# A minibinder for a Penaeus metalloendopeptidase

The surface covered by the binder had two main parts. One was a helical stretch of the target, rich in alanine, valine and leucine. The other lay much further along the chain and mixed charged side chains with aromatic ones. The target was a metalloendopeptidase from Penaeus shrimp, and the binder was a small protein of 92 residues.

Target sequence: MTYDRSKVVGRSVVPRQQKEAQEMTSLRAVLLVAAVAYGAEAASLCSGVGGCKSRQDAVDPLTKDDLGELRGENLEVAPPLEEREKLRSSSAIHPWPGAQVPYAVWGAQATKDMVETALSFLEDHTCVNFTKRDGEARYLLIKEGDGGCWTSSLGYPSSDKKVTINLGPGCVHGSQIRHEVMHALGFPHEHTRPDRADYVSIKWANIKESAKSQYYMDERYPTMEVPYDLHSIMHYGKFDFAVDKSQPTMVPDPWVDGGLGGHSLSWRDKRKVNVFYQCPDV

Starting binder: MKWKYIDIKYKNLDLDKKKELAKQIIKVLLSEGGYVFVYQNGKGYEVKDSKDIEKILSKIDLKKPFTLQLESEDGPLLVDFDGNTLRIRYKE

Computed backbone of the complex, before any changes:
């Protein structure tokens, strides 16, 4: 089914009156979803209780009486999502046990030196320790290689295998190494946080199709009650993966002058590591 | 701006009812314009029209939590399924 409303057809400029109508449309969507959800709840209650009027209670619409009763008995106003979500995101991503990360480095001596510097920085600002691998089945391998800058998985691996950081041509510098190590410690890109919509708008039409998945929300993100960081070393820029490079793919809301993301670990990047690894107060 | 919540707690939301409810909600989201997604366990699927709904829902485990999202210029609308609880999240 193709949605056939004129306001979905690619208009780039929105007058104030159109903006107000669009805001009412968003609230309309909320109310329609709630109506569907209450309808299913009402039908479920009637079928299970036996005290409902038979077939008439099985039809949709939400009546004033149905809404009142469902609201009082079966609907809760839960605390804000960020208060409930702090531990949920860690269920699929695990910190390294004891904040100890066995590691190995493969590459030229200059690469090894840069890696050691990046790891030492994290040791100086967190309780995470990087120890040269001595037979451990689960460890971090940081290597030079072909095929760009990447980390094979997030956090402590679930099986006896390594987490690999690949440093391809152009990747061997402190900023990129620290970015990849943050992935290995368990952190996805910042703009994939469940609360990202408070801070950035995604311009989906201008994202290369092959890169859209990089902008999906990641419910596993360990936010650790640390506020969203527009300048995180893990945050994408305004124009990354643009089809039309004159237009952004990501816009901060409210507007922030300058770029998004950062070239070094922010204090919030360090804070997230320290909370996720349960570092003692030092 | 702050997040708002509507929570609905069902007595028994079996997998067939959950699937049908998700399909009906996705149809509503598609009718509003914008981009519609299904997320589970860090993986997302875009729903481009109603013909995609069955295929995409077959790719997720309905026994585990998942989220439906409408993303538009007017702000986010998310619907979280978690056991017998459905949460509608939106920003006002």
């Amino acid at each position: 089914m193709t949605y056939d409303r004129s306001k979905v057809v690619g208009r780039s400029v929105v007058p104030r009156q159109q903006k107000e109508a669009q805001e009412m449309t968003s609230l309309r969507a909320v109310l329609l979803v709630a109506a569907v959800a209450y309808g299913a709840e009402a039908a479920s209650l009637c079928s299970g209780v036996g005290g409902c009027k038979s077939r008439q209670d099985a039809v949709d619409p939400l009546t004033k009486d149905d809404l009142g009763e469902l609201r009082g008995e079966n609907l809760e106003v839960a605390p804000p999502l960020e208060e409930r979500e702090k531990l949920r995101s860690s269920s699929a991503i695990h910190p390294w046990p004891g904040a100890q990360v066995p590691y190995a480095v493969w590459g030229a001596q200059a690469t090894k030196d840069m890696v050691e510097t990046a790891l030492s920085f994290l040791e100086d600002h967190t309780c995470v320790n990087f120890t040269k691998r001595d037979g451990e089945a689960r460890y971090l391998l940081i290597k030079e290689g072909d095929g760009g800058c990447w980390t094979s998985s997030l956090g402590y691996p679930s099986s006896d295998k390594k987490v690999t950081i690949n440093l391809g041509p152009g990747c061997v510098h402190g900023s990129q190494i620290r970015h990849e190590v943050m992935h290995a410690l368990g952190f996805p890109h910042e703009h994939t946080r469940p609360d990202r919509a408070d801070y950035v708008s995604i311009k989906w039409a201008n994202i290369k199709e092959s890169a859209k998945s990089q902008y999906y929300m990641d419910e596993r993100y360990p936010t650790m009650e640390v506020p969203y960081d527009l300048h995180s070393i893990m945050h994408y820029g305004k124009f990354d993966f643009a089809v039309d490079k004159s237009q952004p793919t990501m816009v901060p809301d409210p507007w922030v002058d300058g770029g998004l993301g950062g070239h070094s670990l922010s204090w919030r990047d360090k804070r997230k590591v320290n909370v996720f690894y349960q570092c003692p107060d030092v | 701006m702050k997040w708002k919540y509507i929570d609905i707690k069902y007595k028994n939301l079996d997998l067939d009812k959950k699937k049908e409810l998700a399909k009906q909600i996705i149809k509503v989201l598609l009718s509003e314009g914008g981009y519609v997604f299904v997320y589970q366990n860090g993986k997302g699927y875009e729903v481009k029209d109603s013909k995609d709904i069955e295929k995409i829902l077959s790719k997720i485990d309905l026994k585990k939590p998942f989220t439906l999202q409408l993303e538009s210029e007017d702000g986010p609308l998310l619907v979280d399924f978690d056991g017998n609880t459905l949460r509608i999240r939106y920003k006002e």

Every structure and every effect on binding here came from a prediction model, so treat them as plausible guesses that no experiment has checked. A script chose the substitutions, all in the binder, and each mutant was compared with the incumbent, the best design up to that point. We began with a design that the model could not place on the target with any confidence.

## The binder's strands and helices

The first mutant changed isoleucine 8 to proline and leucine 77 to isoleucine, which, per the model, probably left recognition of the target about where it was. Both positions lay in strands, where proline is usually disruptive, but there was no reliable interface to disturb. The starting design remained the incumbent.

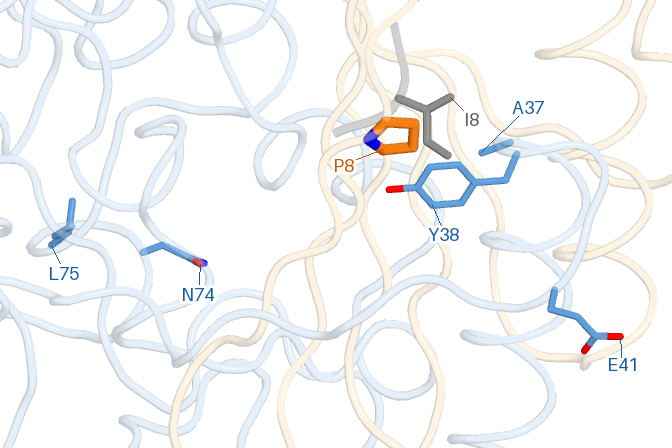
Isoleucine 8 to proline near target Ala37, Tyr38 and Glu41, with the old side chain gray, the new one orange and target residues blue. Throughout, dashed lines are the polar contacts of just the one model drawn; the text counts only contacts that most of the models share.

With serine 72 to tyrosine and proline 76 to tryptophan, the binder was predicted to bind much the same. These large rings, in a loop and the fifth strand, offered more surface for packing, yet no dependable pose emerged.

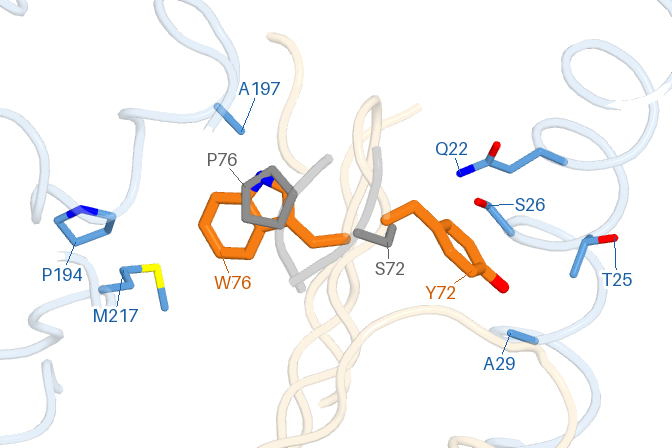
Serine 72 to tyrosine and proline 76 to tryptophan, with target Ser26, Ala29, Ala197 and Met217.

For serine 31 to alanine, the model expected binding to hold. Alanine generally suits a helix, and this position was in the first one, but the binder's placement stayed uncertain.

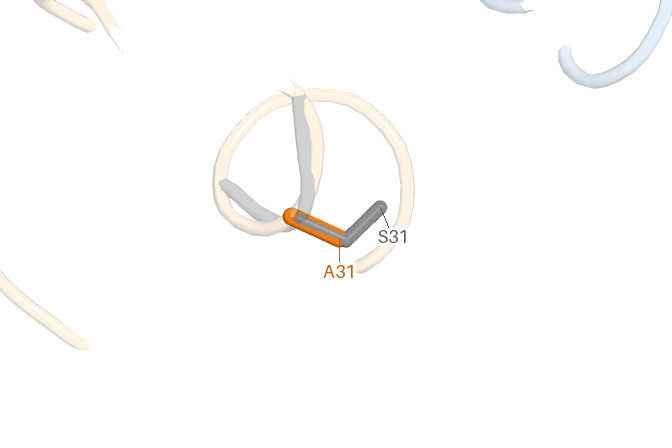
Serine 31 to alanine, with no target residue close enough to draw.

Predicted affinity for the mutant carrying leucine 30 to phenylalanine and glycine 33 to isoleucine stayed about the same. Extra hydrophobic bulk in that helix and the following loop yielded no contacts we could trust.

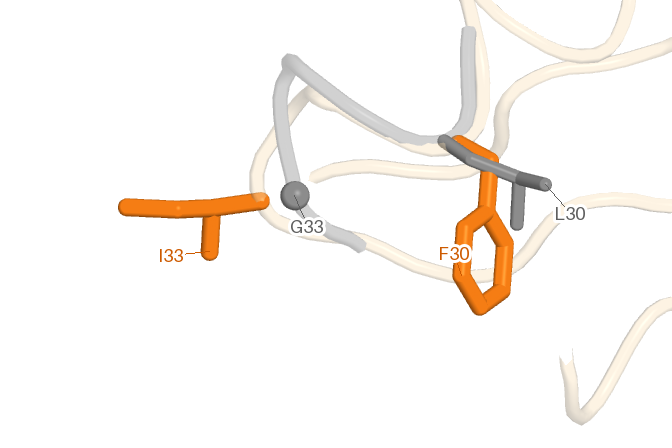
Leucine 30 to phenylalanine and glycine 33 to isoleucine, with no target residue in range.

Taken as a pair, isoleucine 8 to phenylalanine and lysine 51 to methionine appeared neutral for predicted binding. An aromatic ring in the first strand and one less charge in the second helix left the pose unresolved.

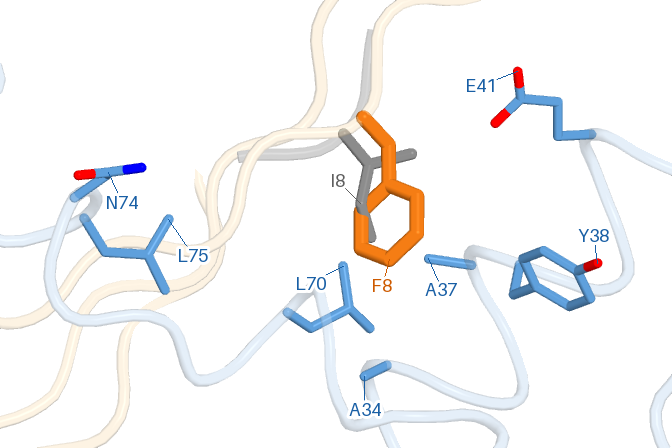
Isoleucine 8 to phenylalanine, with target Ala34, Ala37 and Tyr38.

Glutamate 32 to leucine with isoleucine 53 to phenylalanine probably made little difference to recognition, according to the model. One removed a charge from the first helix and the other enlarged a side chain in the second, without settling where the binder sat.

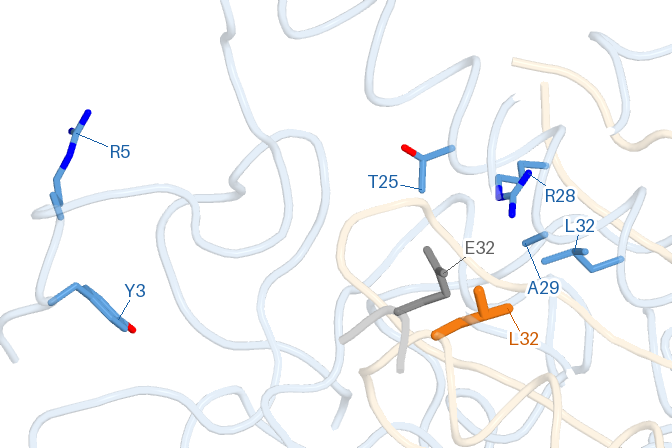
Glutamate 32 to leucine, with target Thr25, Arg28, Ala29 and Leu32.

With leucine 30 to valine and glutamate 71 to glutamine, modelled binding was much as before. Shortening a helix side chain and neutralizing an acid in the fourth strand gave no credible docking.

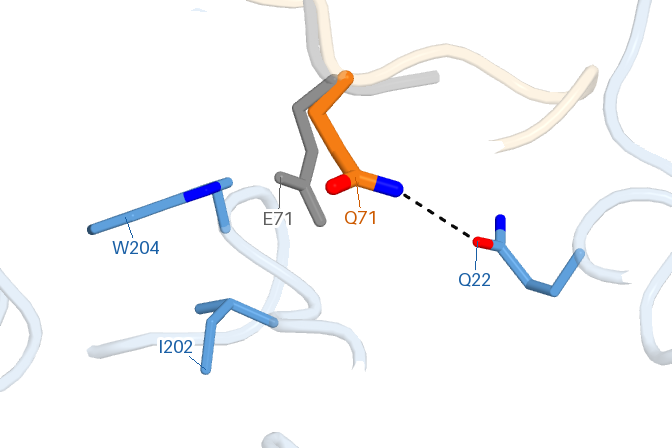
Glutamate 71 to glutamine, with target Gln22, Ile202 and Trp204.

For glutamine 24 to glycine with arginine 87 to proline, the model expected binding to fall. Neither design had a reliable pose, so contacts could not explain this. Glycine tends to loosen a helix, and proline deprives a strand, here the sixth, of a backbone hydrogen bond donor, so the fold may have suffered from either. We kept the starting design.

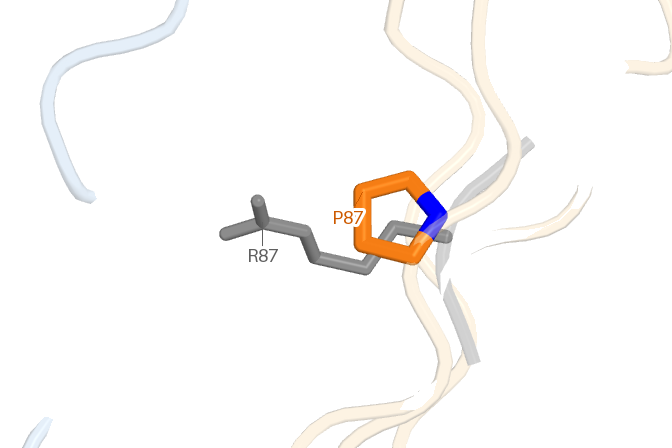
Arginine 87 to proline, with no target residue near enough to show.

## Around the binder's second strand

Predicted affinity after serine 31 to aspartate and tyrosine 35 to glutamate was essentially unchanged. New negative charges in the first helix and second strand did not anchor the binder.

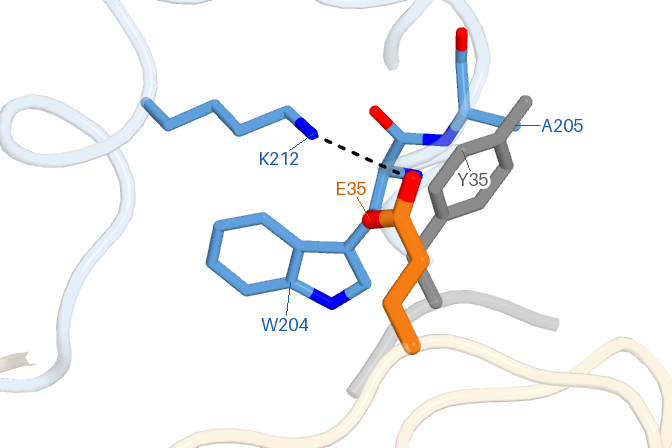
Tyrosine 35 to glutamate, with target Trp204, Ala205 and Lys212.

Together, tyrosine 35 to arginine and arginine 87 to methionine appeared neutral in the prediction. Position 35 had now carried either charge, and neither mutant had a convincing pose.

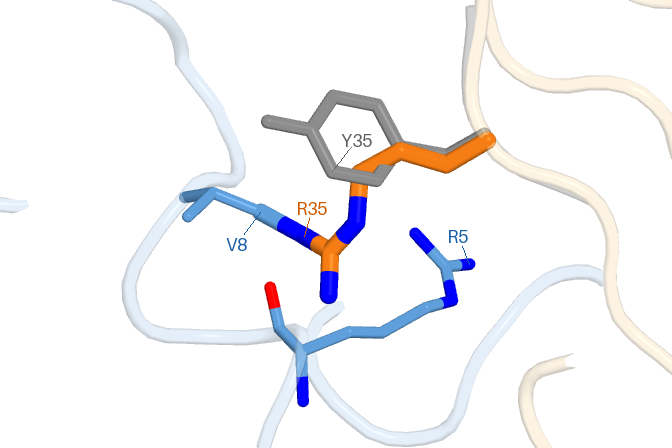
Tyrosine 35 to arginine, with target Arg5 and Val8.

Per the model, tyrosine 39 to phenylalanine with glutamate 73 to methionine probably left recognition as it was. The second strand lost a hydroxyl and a loop lost a charge, while the docking remained undefined.

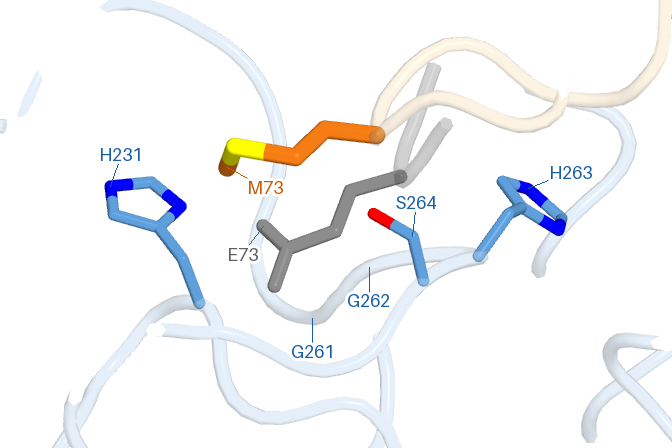
Glutamate 73 to methionine, with target His231, Gly262 and His263.

With tyrosine 35 to asparagine and tyrosine 39 to arginine, the binder was expected to bind about as well as the incumbent. Polar side chains replaced both rings, again with no trustworthy contacts, and we carried neither forward.

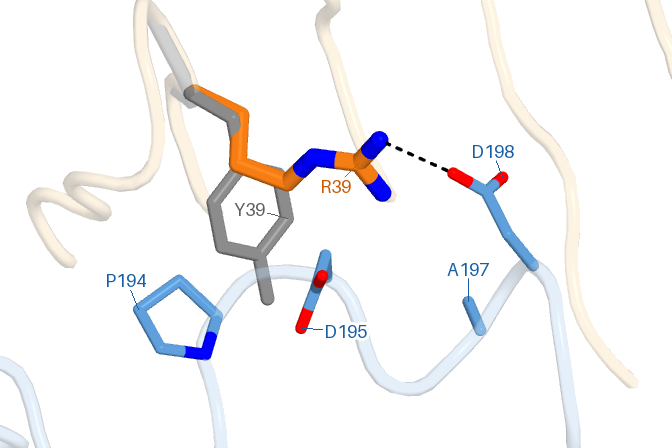
Tyrosine 39 to arginine, with target Pro194, Asp195, Ala197 and Asp198.

## The target's helix and the region around Arg196

For tryptophan 3 to lysine with glutamate 32 to valine, the model expected binding to rise sharply. Now we had a pose to read. The binder's Lys3, in the first strand, just brushed target Asp195 and Asp198, while its Val32, in the first helix, packed against target Ala29.

The chemistry made sense: a positive charge approached an acidic patch, and a small hydrophobic group met a methyl side chain. We could not divide the credit, although the earlier mutant with leucine at 32 suggested that removing the glutamate was not sufficient. This design became the incumbent, and both substitutions went forward.

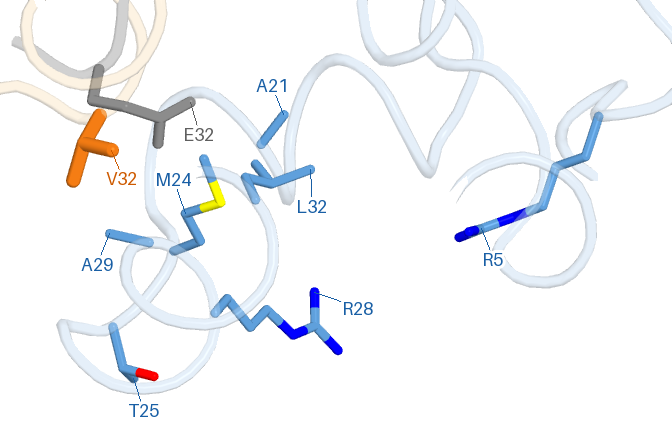
Glutamate 32 to valine, with target Thr25, Arg28, Ala29 and Leu32.

Predicted affinity for the glutamine 69 to tyrosine mutant went down. The binder's Gln69, in the fourth strand, had only grazed target Arg196, and with tyrosine there the model lost confidence in the pose. So light a contact hardly explained the loss; perhaps the rigid ring did not fit where a flexible amide had. Glutamine stayed.

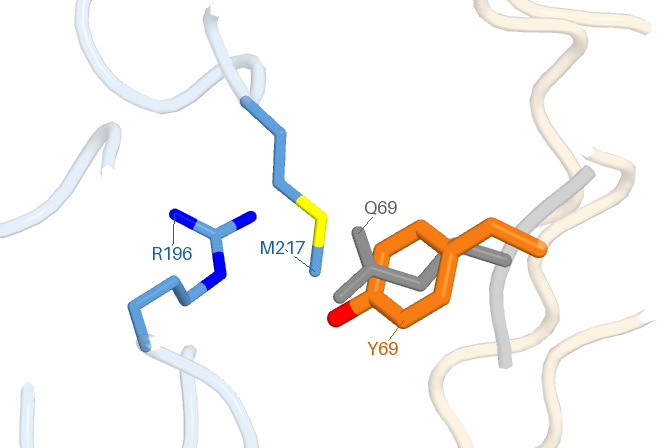
Glutamine 69 to tyrosine, with target Arg196 and Met217.

Taken together, aspartate 74 to glutamine and leucine 78 to lysine appeared to disfavor predicted binding strongly. In the incumbent, the loop residue Asp74 had lightly touched target Thr25 and Ser26, and Leu78, in the fifth strand, had packed against target Met217. The mutant had no reliable pose. Putting a charge into a hydrophobic contact was a plausible cause, but losing the aspartate beside the target's hydroxyl groups could also have mattered. Neither substitution was kept.

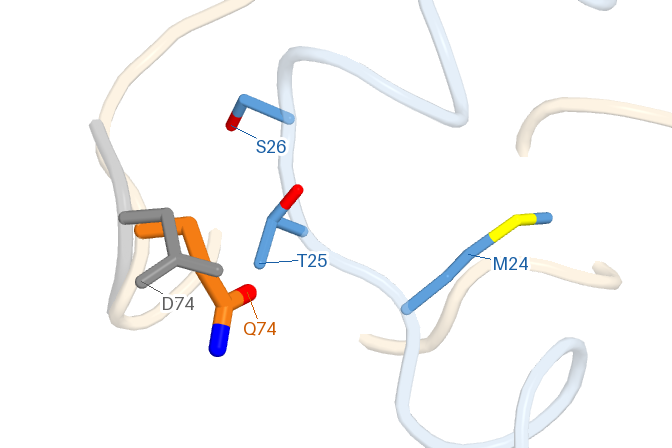
Aspartate 74 to glutamine, with target Met24, Thr25 and Ser26.

Per the model, valine 28 to isoleucine with proline 76 to alanine probably enhanced recognition. In the binder's first helix, Val28 had packed against target Leu32, whereas Ile28 reached Val33 and Val36 as well. One extra carbon seemed to suit this aliphatic face. In the fifth strand, Pro76 had rested on target Ala197, which Ala76 only skimmed, though alanine restored a backbone amide hydrogen that might have helped the strand.

The pose also shifted. The binder's Lys3 now packed against target Asp198 and its Tyr35 against target Ala205. Its Glu71 gave up a salt bridge to target Arg196 and made a hydrogen bond to the backbone of target Ile202. Packing was lost between binder Ile25 and target Val36, and between binder Val32 and target Ala29. With so much moving, neither substitution could claim the gain alone. Both entered the new incumbent.

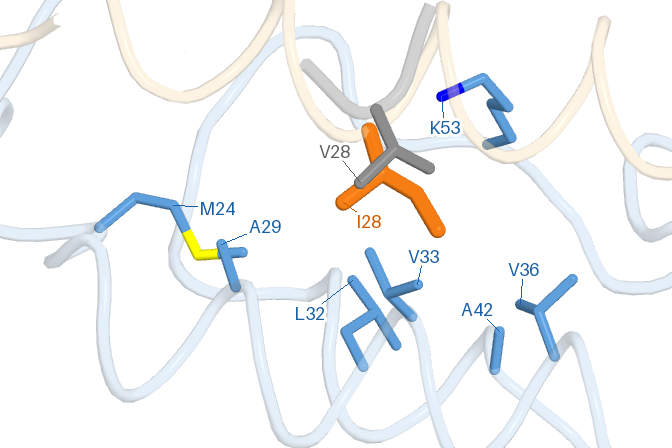
Valine 28 to isoleucine, with target Leu32, Val33 and Val36.

## The patch at target Tyr216 and Met217

With tyrosine 39 to phenylalanine alone, the binder was predicted to bind better, and this mutant became the incumbent. The binder's Tyr39 had packed against target Tyr216 and Met217 and made a hydrogen bond to target Arg196. Phe39 kept the packing and gave up the bond.

Again the pose moved. Binder Tyr10 gained packing on target Glu41, binder Leu21 on target Ala40, and binder Leu78 on target Ala197, while binder Glu71 lost its hydrogen bond to target Ile202. The ring therefore seemed the useful part, and dropping the hydroxyl may have let the binder settle more comfortably. The same substitution had shown no benefit alongside glutamate 73 to methionine, perhaps because that design had no settled interface to refine.

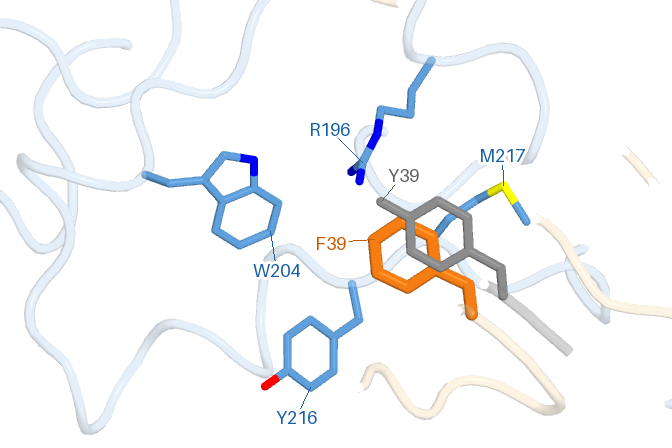
Tyrosine 39 to phenylalanine, with target Arg196, Trp204, Tyr216 and Met217.

## The whole interface

That mutant was the best design overall, with a confidently modelled interface and far better predicted binding than the start. It carried Lys3, Ile28, Val32, Phe39 and Ala76.

Final binder: MKKKYIDIKYKNLDLDKKKELAKQIIKILLSVGGYVFVFQNGKGYEVKDSKDIEKILSKIDLKKPFTLQLESEDGALLVDFDGNTLRIRYKE

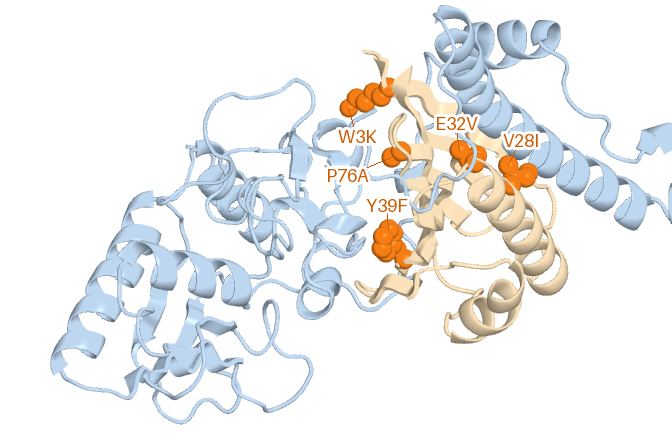
The final complex, with the target pale blue, the binder pale orange and the substituted side chains as orange spheres.

So what did this target want? Along its helix, from Ala29 to Ala40, the predictions favored aliphatic side chains, supplied by the binder's Leu21, Ile25, Ile28, Leu77, Leu86 and Ile88. Over target Trp204, Tyr216 and Met217, they favored the aromatic rings of binder Tyr35, Phe37 and Phe39, with phenylalanine preferred to tyrosine at 39. Many of these roles were read from the final structure and never tested singly.

Elsewhere, the predictions favored matched polar partners. Binder Lys3 formed a salt bridge with target Asp198, binder Lys91 with target Asp253, and binder Glu92 with target Arg71. Binder Asp74 made a hydrogen bond to target Ser26, and binder Leu78 lay against target Ala197.

The predictions argued against tyrosine at binder position 69, glutamine at 74 combined with lysine at 78, and glycine at 24 combined with proline at 87. They favored close hydrophobic packing on both patches, even at the price of a hydrogen bond, with a positive side chain facing the target's Asp198.